# Varying a minibinder against RPABC3

A tyrosine on an aspartate-rich loop marks the binding site on RPABC3, a subunit shared by DNA-directed RNA polymerases I, II and III, here from Panagrolaimidae. The 92-residue starting minibinder lays its second helix against this loop and pairs its second strand with a strand of the target. All structures and binding changes described here are computed predictions, not experimental observations.

Target sequence: MATSDLMFDEIFTVNQLNPDGKKFMMCDRINCTGESGNIDLLLDIHSELFKTNVGTKFRMVIVPTFREDGLPDDDEYDPNMTNRMLDRFEYAMSGQVYRIEGNETGTESGQITVFASYGGLLMRLRGDALTMQGFKDDSTLYLMVKKLGS

Starting binder sequence: GLEEAIEKDLKELVKEIKEAREKGLSNLSKFALLMALIRRIKRKHGIDQAEFEKAFSKYLKENPDAIKELKKAGIAAIPFEDGKLYITAKLN

Here is the predicted structure of the unmutated complex.
Amino acid sequence: MATSDLMFDEIFTVNQLNPDGKKFMMCDRINCTGESGNIDLLLDIHSELFKTNVGTKFRMVIVPTFREDGLPDDDEYDPNMTNRMLDRFEYAMSGQVYRIEGNETGTESGQITVFASYGGLLMRLRGDALTMQGFKDDSTLYLMVKKLGS
Amino acid sequence: GLEEAIEKDLKELVKEIKEAREKGLSNLSKFALLMALIRRIKRKHGIDQAEFEKAFSKYLKENPDAIKELKKAGIAAIPFEDGKLYITAKLN
């Protein structure tokens, strides 16, 4: 597996579901912490397609392309395309980065916050500069998740 | 006009996903095909993602059978709020 094909790869634990008390239609908003420490995720997810509870652990990867060679996707779809790493995931959605906030205005630890929208589903992902270095403003994201254990 | 041209392409998009399902392509492959078709439509008509989502949301509201076809392929395409849409896929 080539790490150059991933923008992000982390294991999260769900700490809280729907922190504002009201569930949006077919959507859970999950507040999660990364296993690597100092990584925080707030993510809207389709509650029927990816069901979680407090304590759920899941792997989340973000890729810019479905291609195993890492080259940009194009308009020409190859029906024989395979991606063995991505085939094992349970849930996917496509979105776009709309804002990146850097450490000039952030914490002394150099934390970066990335905001993305997957249609109407929102993501706020925060981590250190090295972890977050793959994200670029206005770039396309494919987010994929897989539950781990139990 | 432009709206009619996009609607024709959206109808064809749903048909292509249905055909991919009938051929037994994986859910990942069908999701990748969907993304490629969306990029093609956006480029062909010179529209951005927000404009595409508005058109697709309208199309899906007017054509509920299309929602069913996409769902059979593992794709949940759900209009919510005016002009907004989320597209997610169950891969496994």

Each step makes one substitution in the parent, the best design so far, and is judged against it. Only a substitution that improves on the parent is carried forward.

## Step 1: I87→N

Q: Binder I87, in the second strand, only grazes target M93 and S94. What happens with a polar asparagine there?

A: The substitution is predicted to be harmful. N87 rests against target S94 and forms a backbone hydrogen bond with it, but binder F80 loses contact with target G120. Asparagine favors strands less than isoleucine does, which may outweigh the added bond.

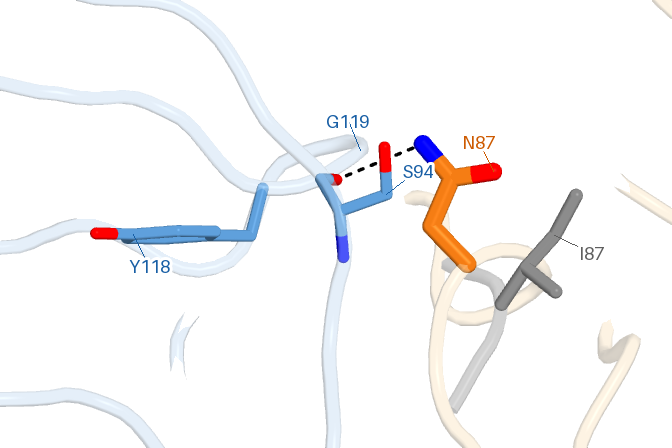
I87→N near target S94, Y118 and G119, with the old side chain gray, the new one orange and target residues blue. Only one of the repeated predictions is pictured each time, with dashes for its possible hydrogen bonds; a bond that most other predictions lack is treated as absent in the text.

## Step 2: L25→M

Q: Binder L25 sits in a loop, just within reach of target Y77 and P79. How does methionine compare?

A: It is predicted to be harmless, and the parent stays. M25 lies more fully against target Y77, but exchanging one hydrophobic side chain for another at the rim probably adds little.

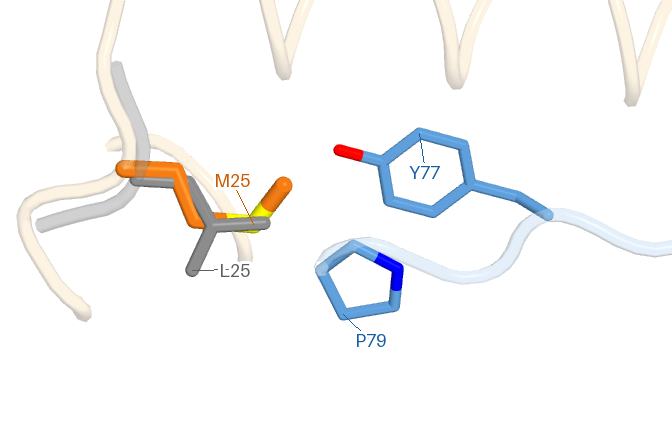
L25→M beside target Y77 and P79.

## Step 3: E53→L

Q: Binder E53, in the third helix, brushes target G119. Does replacing its charge with leucine matter?

A: Apparently not, as the change is predicted to be harmless. L53 is similarly marginal to target G119, while binder F80 slips away from target G120. The position seems too peripheral for its chemistry to count.

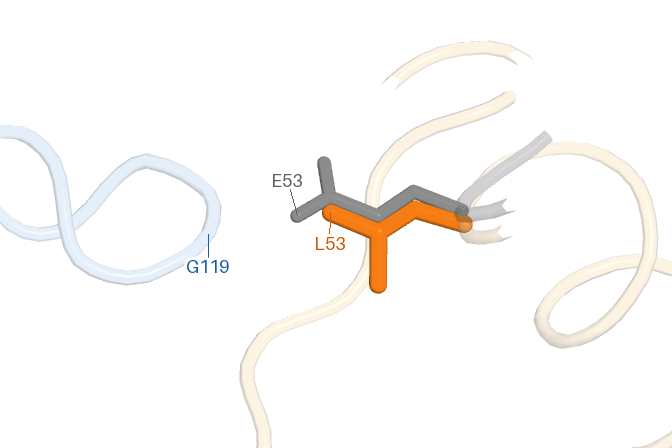
E53→L with target G119.

## Step 4: A89→I

Q: Binder A89, in the second strand, shares a backbone hydrogen bond with target A92. What does the larger isoleucine do?

A: Isoleucine is predicted to be harmful. The bond survives, I89 presses against target A92, and binder Y86 gains a backbone hydrogen bond to target G119. These gains do not explain the result, though a branched side chain may crowd the paired strands.

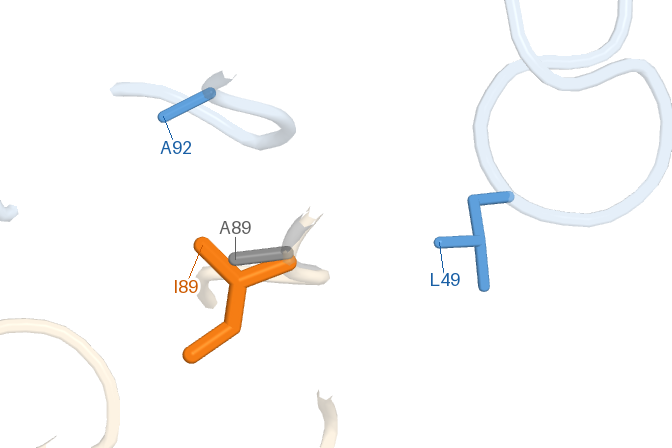
A89→I near target L49 and A92.

## Step 5: K30→R

Q: Binder K30, in the second helix, has no lasting contact with the target. What comes of arginine, which keeps the positive charge?

A: This conservative swap is predicted to be harmful. R30 does not engage the target either, so the contacts offer no explanation.

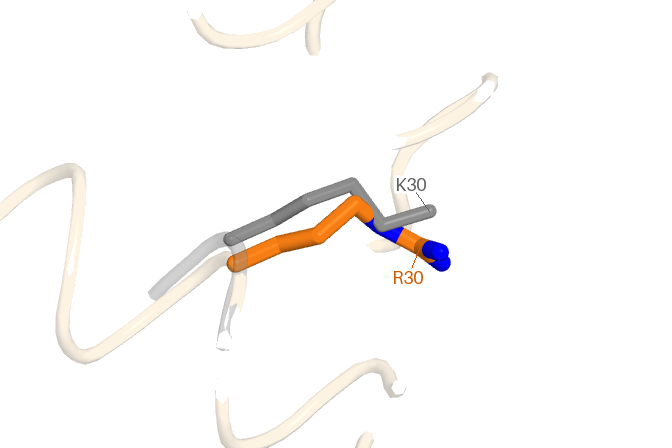
K30→R, with no target residue near enough to draw.

## Step 6: N92→L

Q: The binder's C-terminal residue, N92, skims target D87, R88, F89 and E90. How does leucine fare?

A: The substitution is predicted to be harmless and is not kept. L92 settles against target R88, F89 and E90, but a chain end may be too mobile to profit from closer contact.

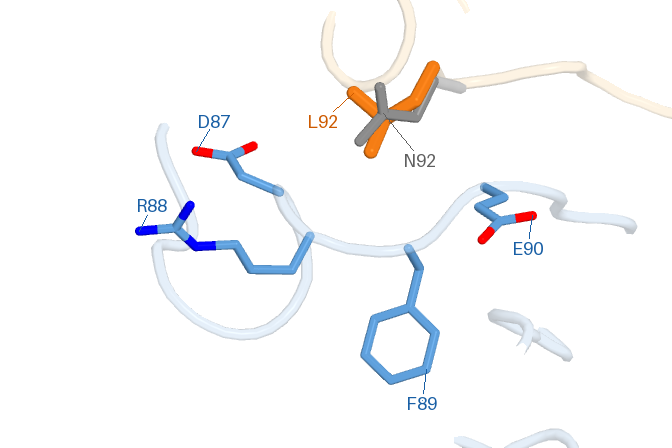
N92→L alongside target D87, R88, F89 and E90.

## Step 7: A89→W

Q: Binder A89 meets target A92 through their backbone hydrogen bond. What if it becomes tryptophan?

A: Tryptophan is predicted to be severely harmful. W89 keeps the bond and leans on target A92, but binder F80 loses target G120 and binder L91 loses target Y91. Together with isoleucine, this suggests a tight space where the penalty grows with size.

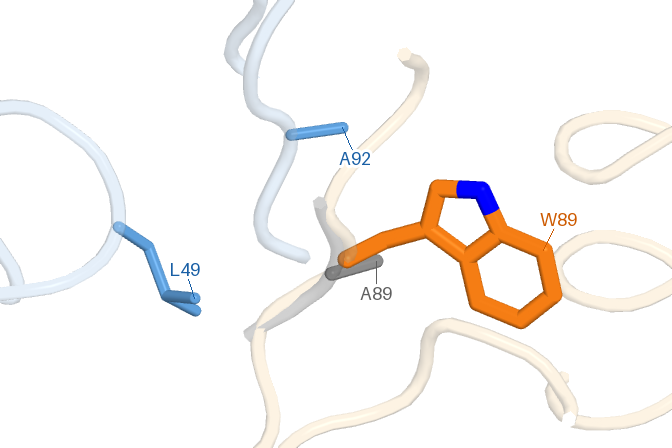
A89→W near target L49 and A92.

## Step 8: L33→I

Q: Binder L33, in the second helix, lies against target Y77. Does its isomer isoleucine behave differently?

A: The exchange is predicted to be harmless, with no clear gain. I33 still meets target Y77, binder E16 hydrogen-bonds to that tyrosine, binder S29 bonds to the backbone of target P79, and binder L28 reaches target M81. Either isomer seems to give the ring an adequate hydrophobic surface.

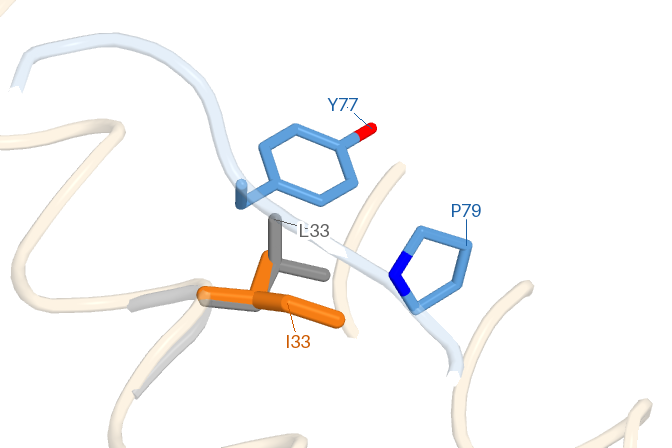
L33→I beside target Y77 and P79.

## Step 9: L28→F

Q: Binder L28, also in the second helix, nestles against target F66, L86 and D87. What does an aromatic ring change?

A: Phenylalanine is predicted to be harmless, leaving the parent in place. F28 retains target F66 and L86 and trades D87 for M81, T82 and N83. This patch appears to accommodate either hydrophobic shape.

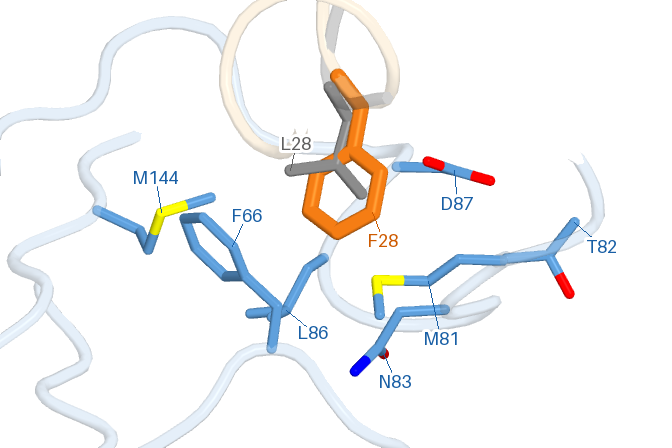
L28→F among target F66, M81, T82, N83, L86 and D87.

## Step 10: S29→D

Q: Binder S29, in the second helix, makes only faint contact with target Y77 and M81. What is the effect of a negative charge?

A: Aspartate is predicted to be helpful, and this variant becomes the parent. D29 sits against target Y77, hydrogen-bonds to it and forms a salt bridge with target R84. The likely reason is that a carboxylate can both accept a hydrogen bond and pair with arginine's charge, whereas neutral serine cannot form a salt bridge.

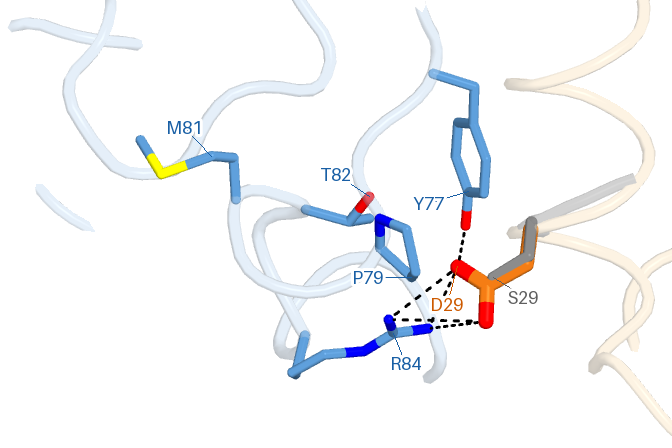
S29→D near target Y77, M81 and R84.

## Step 11: Y86→A

Q: Binder Y86, in the second strand, rests on target L121. What follows from trimming it to alanine?

A: The trim is predicted to be helpful and joins D29 in the parent. A86 touches target G119 and L121, and both it and binder L85 form backbone hydrogen bonds with G119. Binder F80 gains target L121 and binder K84 gains target G120, although binder N92 loses target E90. Removing the ring probably lets the strand approach the target's glycine-containing loop.

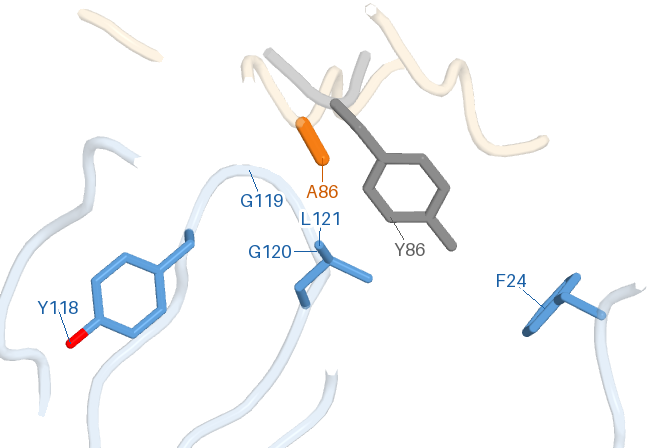
Y86→A with target F24, Y118, G119, G120 and L121.

## Step 12: F80→L

Q: Binder F80, in the first strand, now contacts target F24, G119, G120 and L121. How does leucine compare?

A: It is predicted to be harmless, and F80 stays. L80 keeps all but target G119. Binder R39 gains a salt bridge with target D73, while binder A86 and T88 lose their snug fit against target G119 and H46, respectively. Hydrophobic character may matter more here than aromaticity.

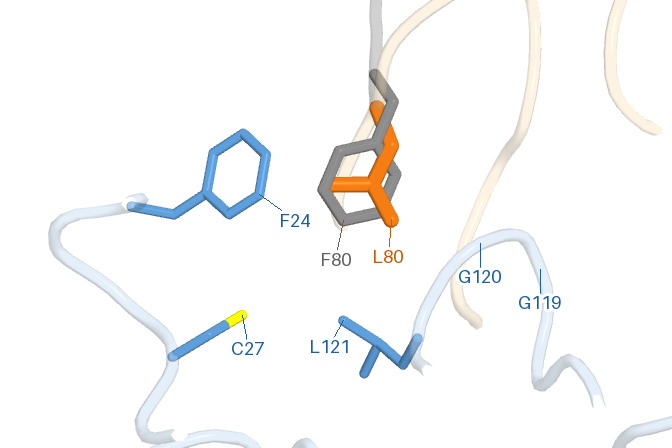
F80→L near target F24, G119, G120 and L121.

## Step 13: I87→Y

Q: In this parent, binder I87 lightly brushes target A92, M93 and S94. What does tyrosine do there?

A: Tyrosine is predicted to be harmful. Y87 lies against target S94 and binder R39 gains a salt bridge with target D73, neither of which explains the decline. Since asparagine also fares worse, isoleucine may be supporting the binder's own fold.

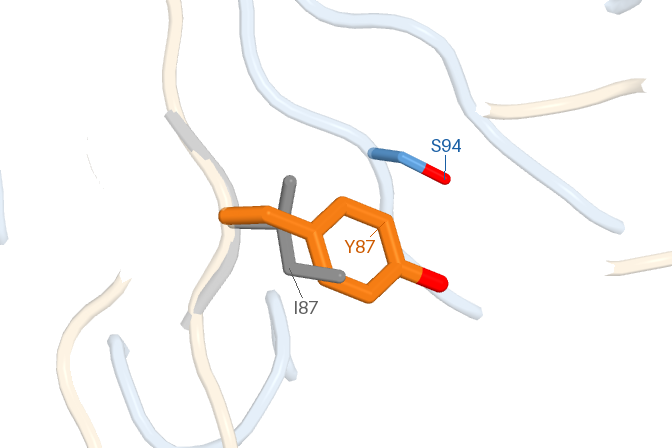
I87→Y beside target S94.

## Step 14: L85→F

Q: Binder L85, in the second strand, shares a backbone hydrogen bond with target G119. What happens with phenylalanine?

A: The predicted effect is harmful. F85 loses the bond and only grazes target G119, and binder K84 parts from target G120. The rigid ring may shift this end of the strand away from the loop.

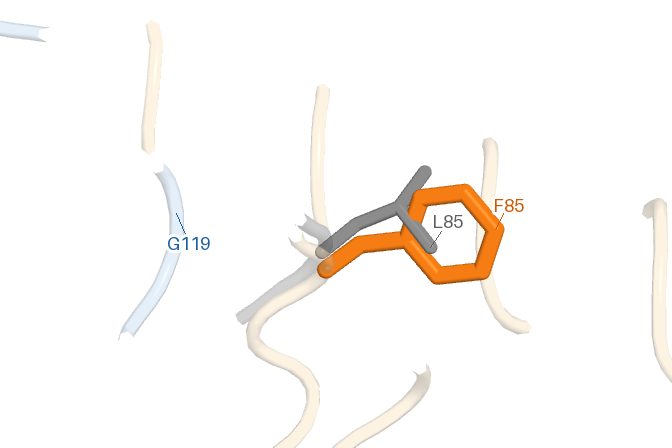
L85→F with target G119.

## Step 15: I78→V

Q: Binder I78, in the first strand, fits against target M26, C27 and H46. Does valine, one carbon smaller, make a difference?

A: The shortening is predicted to be harmless and is not adopted. V78 keeps only slight contact with target M26 and H46, which suggests that a close fit here contributes little.

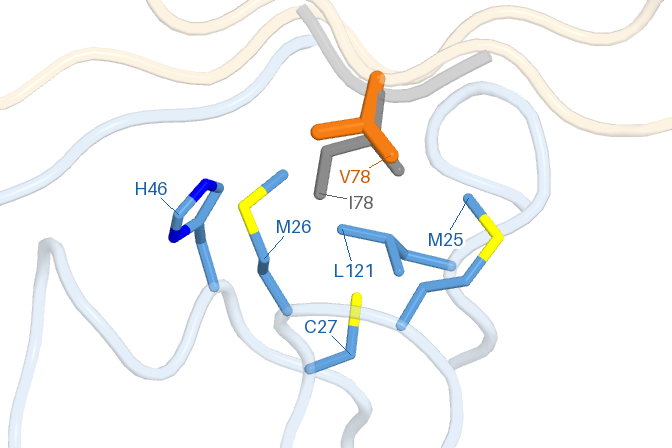
I78→V near target M26, C27 and H46.

## Step 16: L85→S

Q: Binder L85 holds target G119 through its backbone. How does a small, polar serine fare?

A: Serine is predicted to be harmless, so the parent stands. S85 preserves the hydrogen bond, though binder F80 loses target L121. Set beside phenylalanine, this implies that the backbone's placement matters more than a hydrophobic side chain.

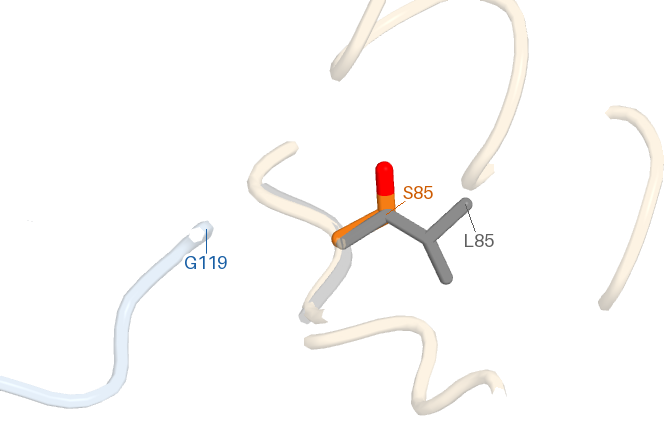
L85→S with target G119.

## The best design

The best design is the parent from step 11, carrying S29→D and Y86→A. It is predicted to be far better than the start, and its interface is modelled with confidence.

Final binder sequence: GLEEAIEKDLKELVKEIKEAREKGLSNLDKFALLMALIRRIKRKHGIDQAEFEKAFSKYLKENPDAIKELKKAGIAAIPFEDGKLAITAKLN

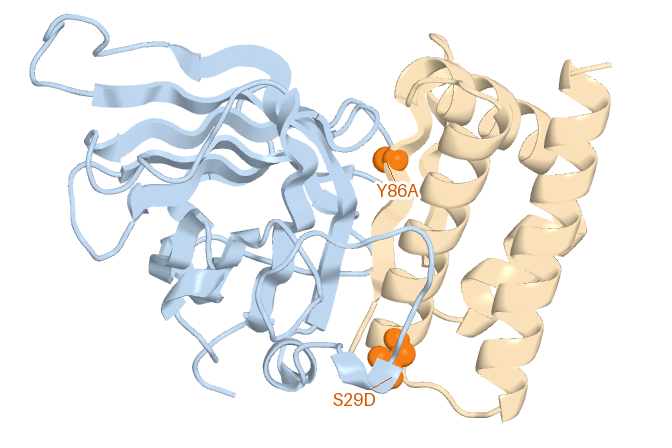
The final complex, with the target pale blue, the binder pale orange and the side chains from S29→D and Y86→A as orange spheres.

## What this target wants from a binder

The predictions favor a helix that combines hydrophobic and charged contacts. Binder L28, F31, A32 and M35 surround target F66, while binder A32, L33 and A36 meet target Y77. Aspartate is preferred to serine at binder position 29, where it links target Y77 and R84. Binder R39, R40 and R43 engage the target's acidic D73–D75 stretch, although no step tests them.

Along the binder's second strand and tail, the predictions favor backbone hydrogen bonds to target G119, A92, E90 and F89. Alanine is the best residue tried at binder positions 86 and 89, and isoleucine at 87. Position 85 accepts leucine or serine. In the first strand, positions 78 and 80 tolerate somewhat smaller hydrophobic side chains.

The predictions argue against bulk at binder position 89 above all, and also against phenylalanine at 85, tyrosine at 86, asparagine or tyrosine at 87, and arginine at 30. They reward matched polar partners and room for backbones to pair more than they reward extra side-chain contact alone.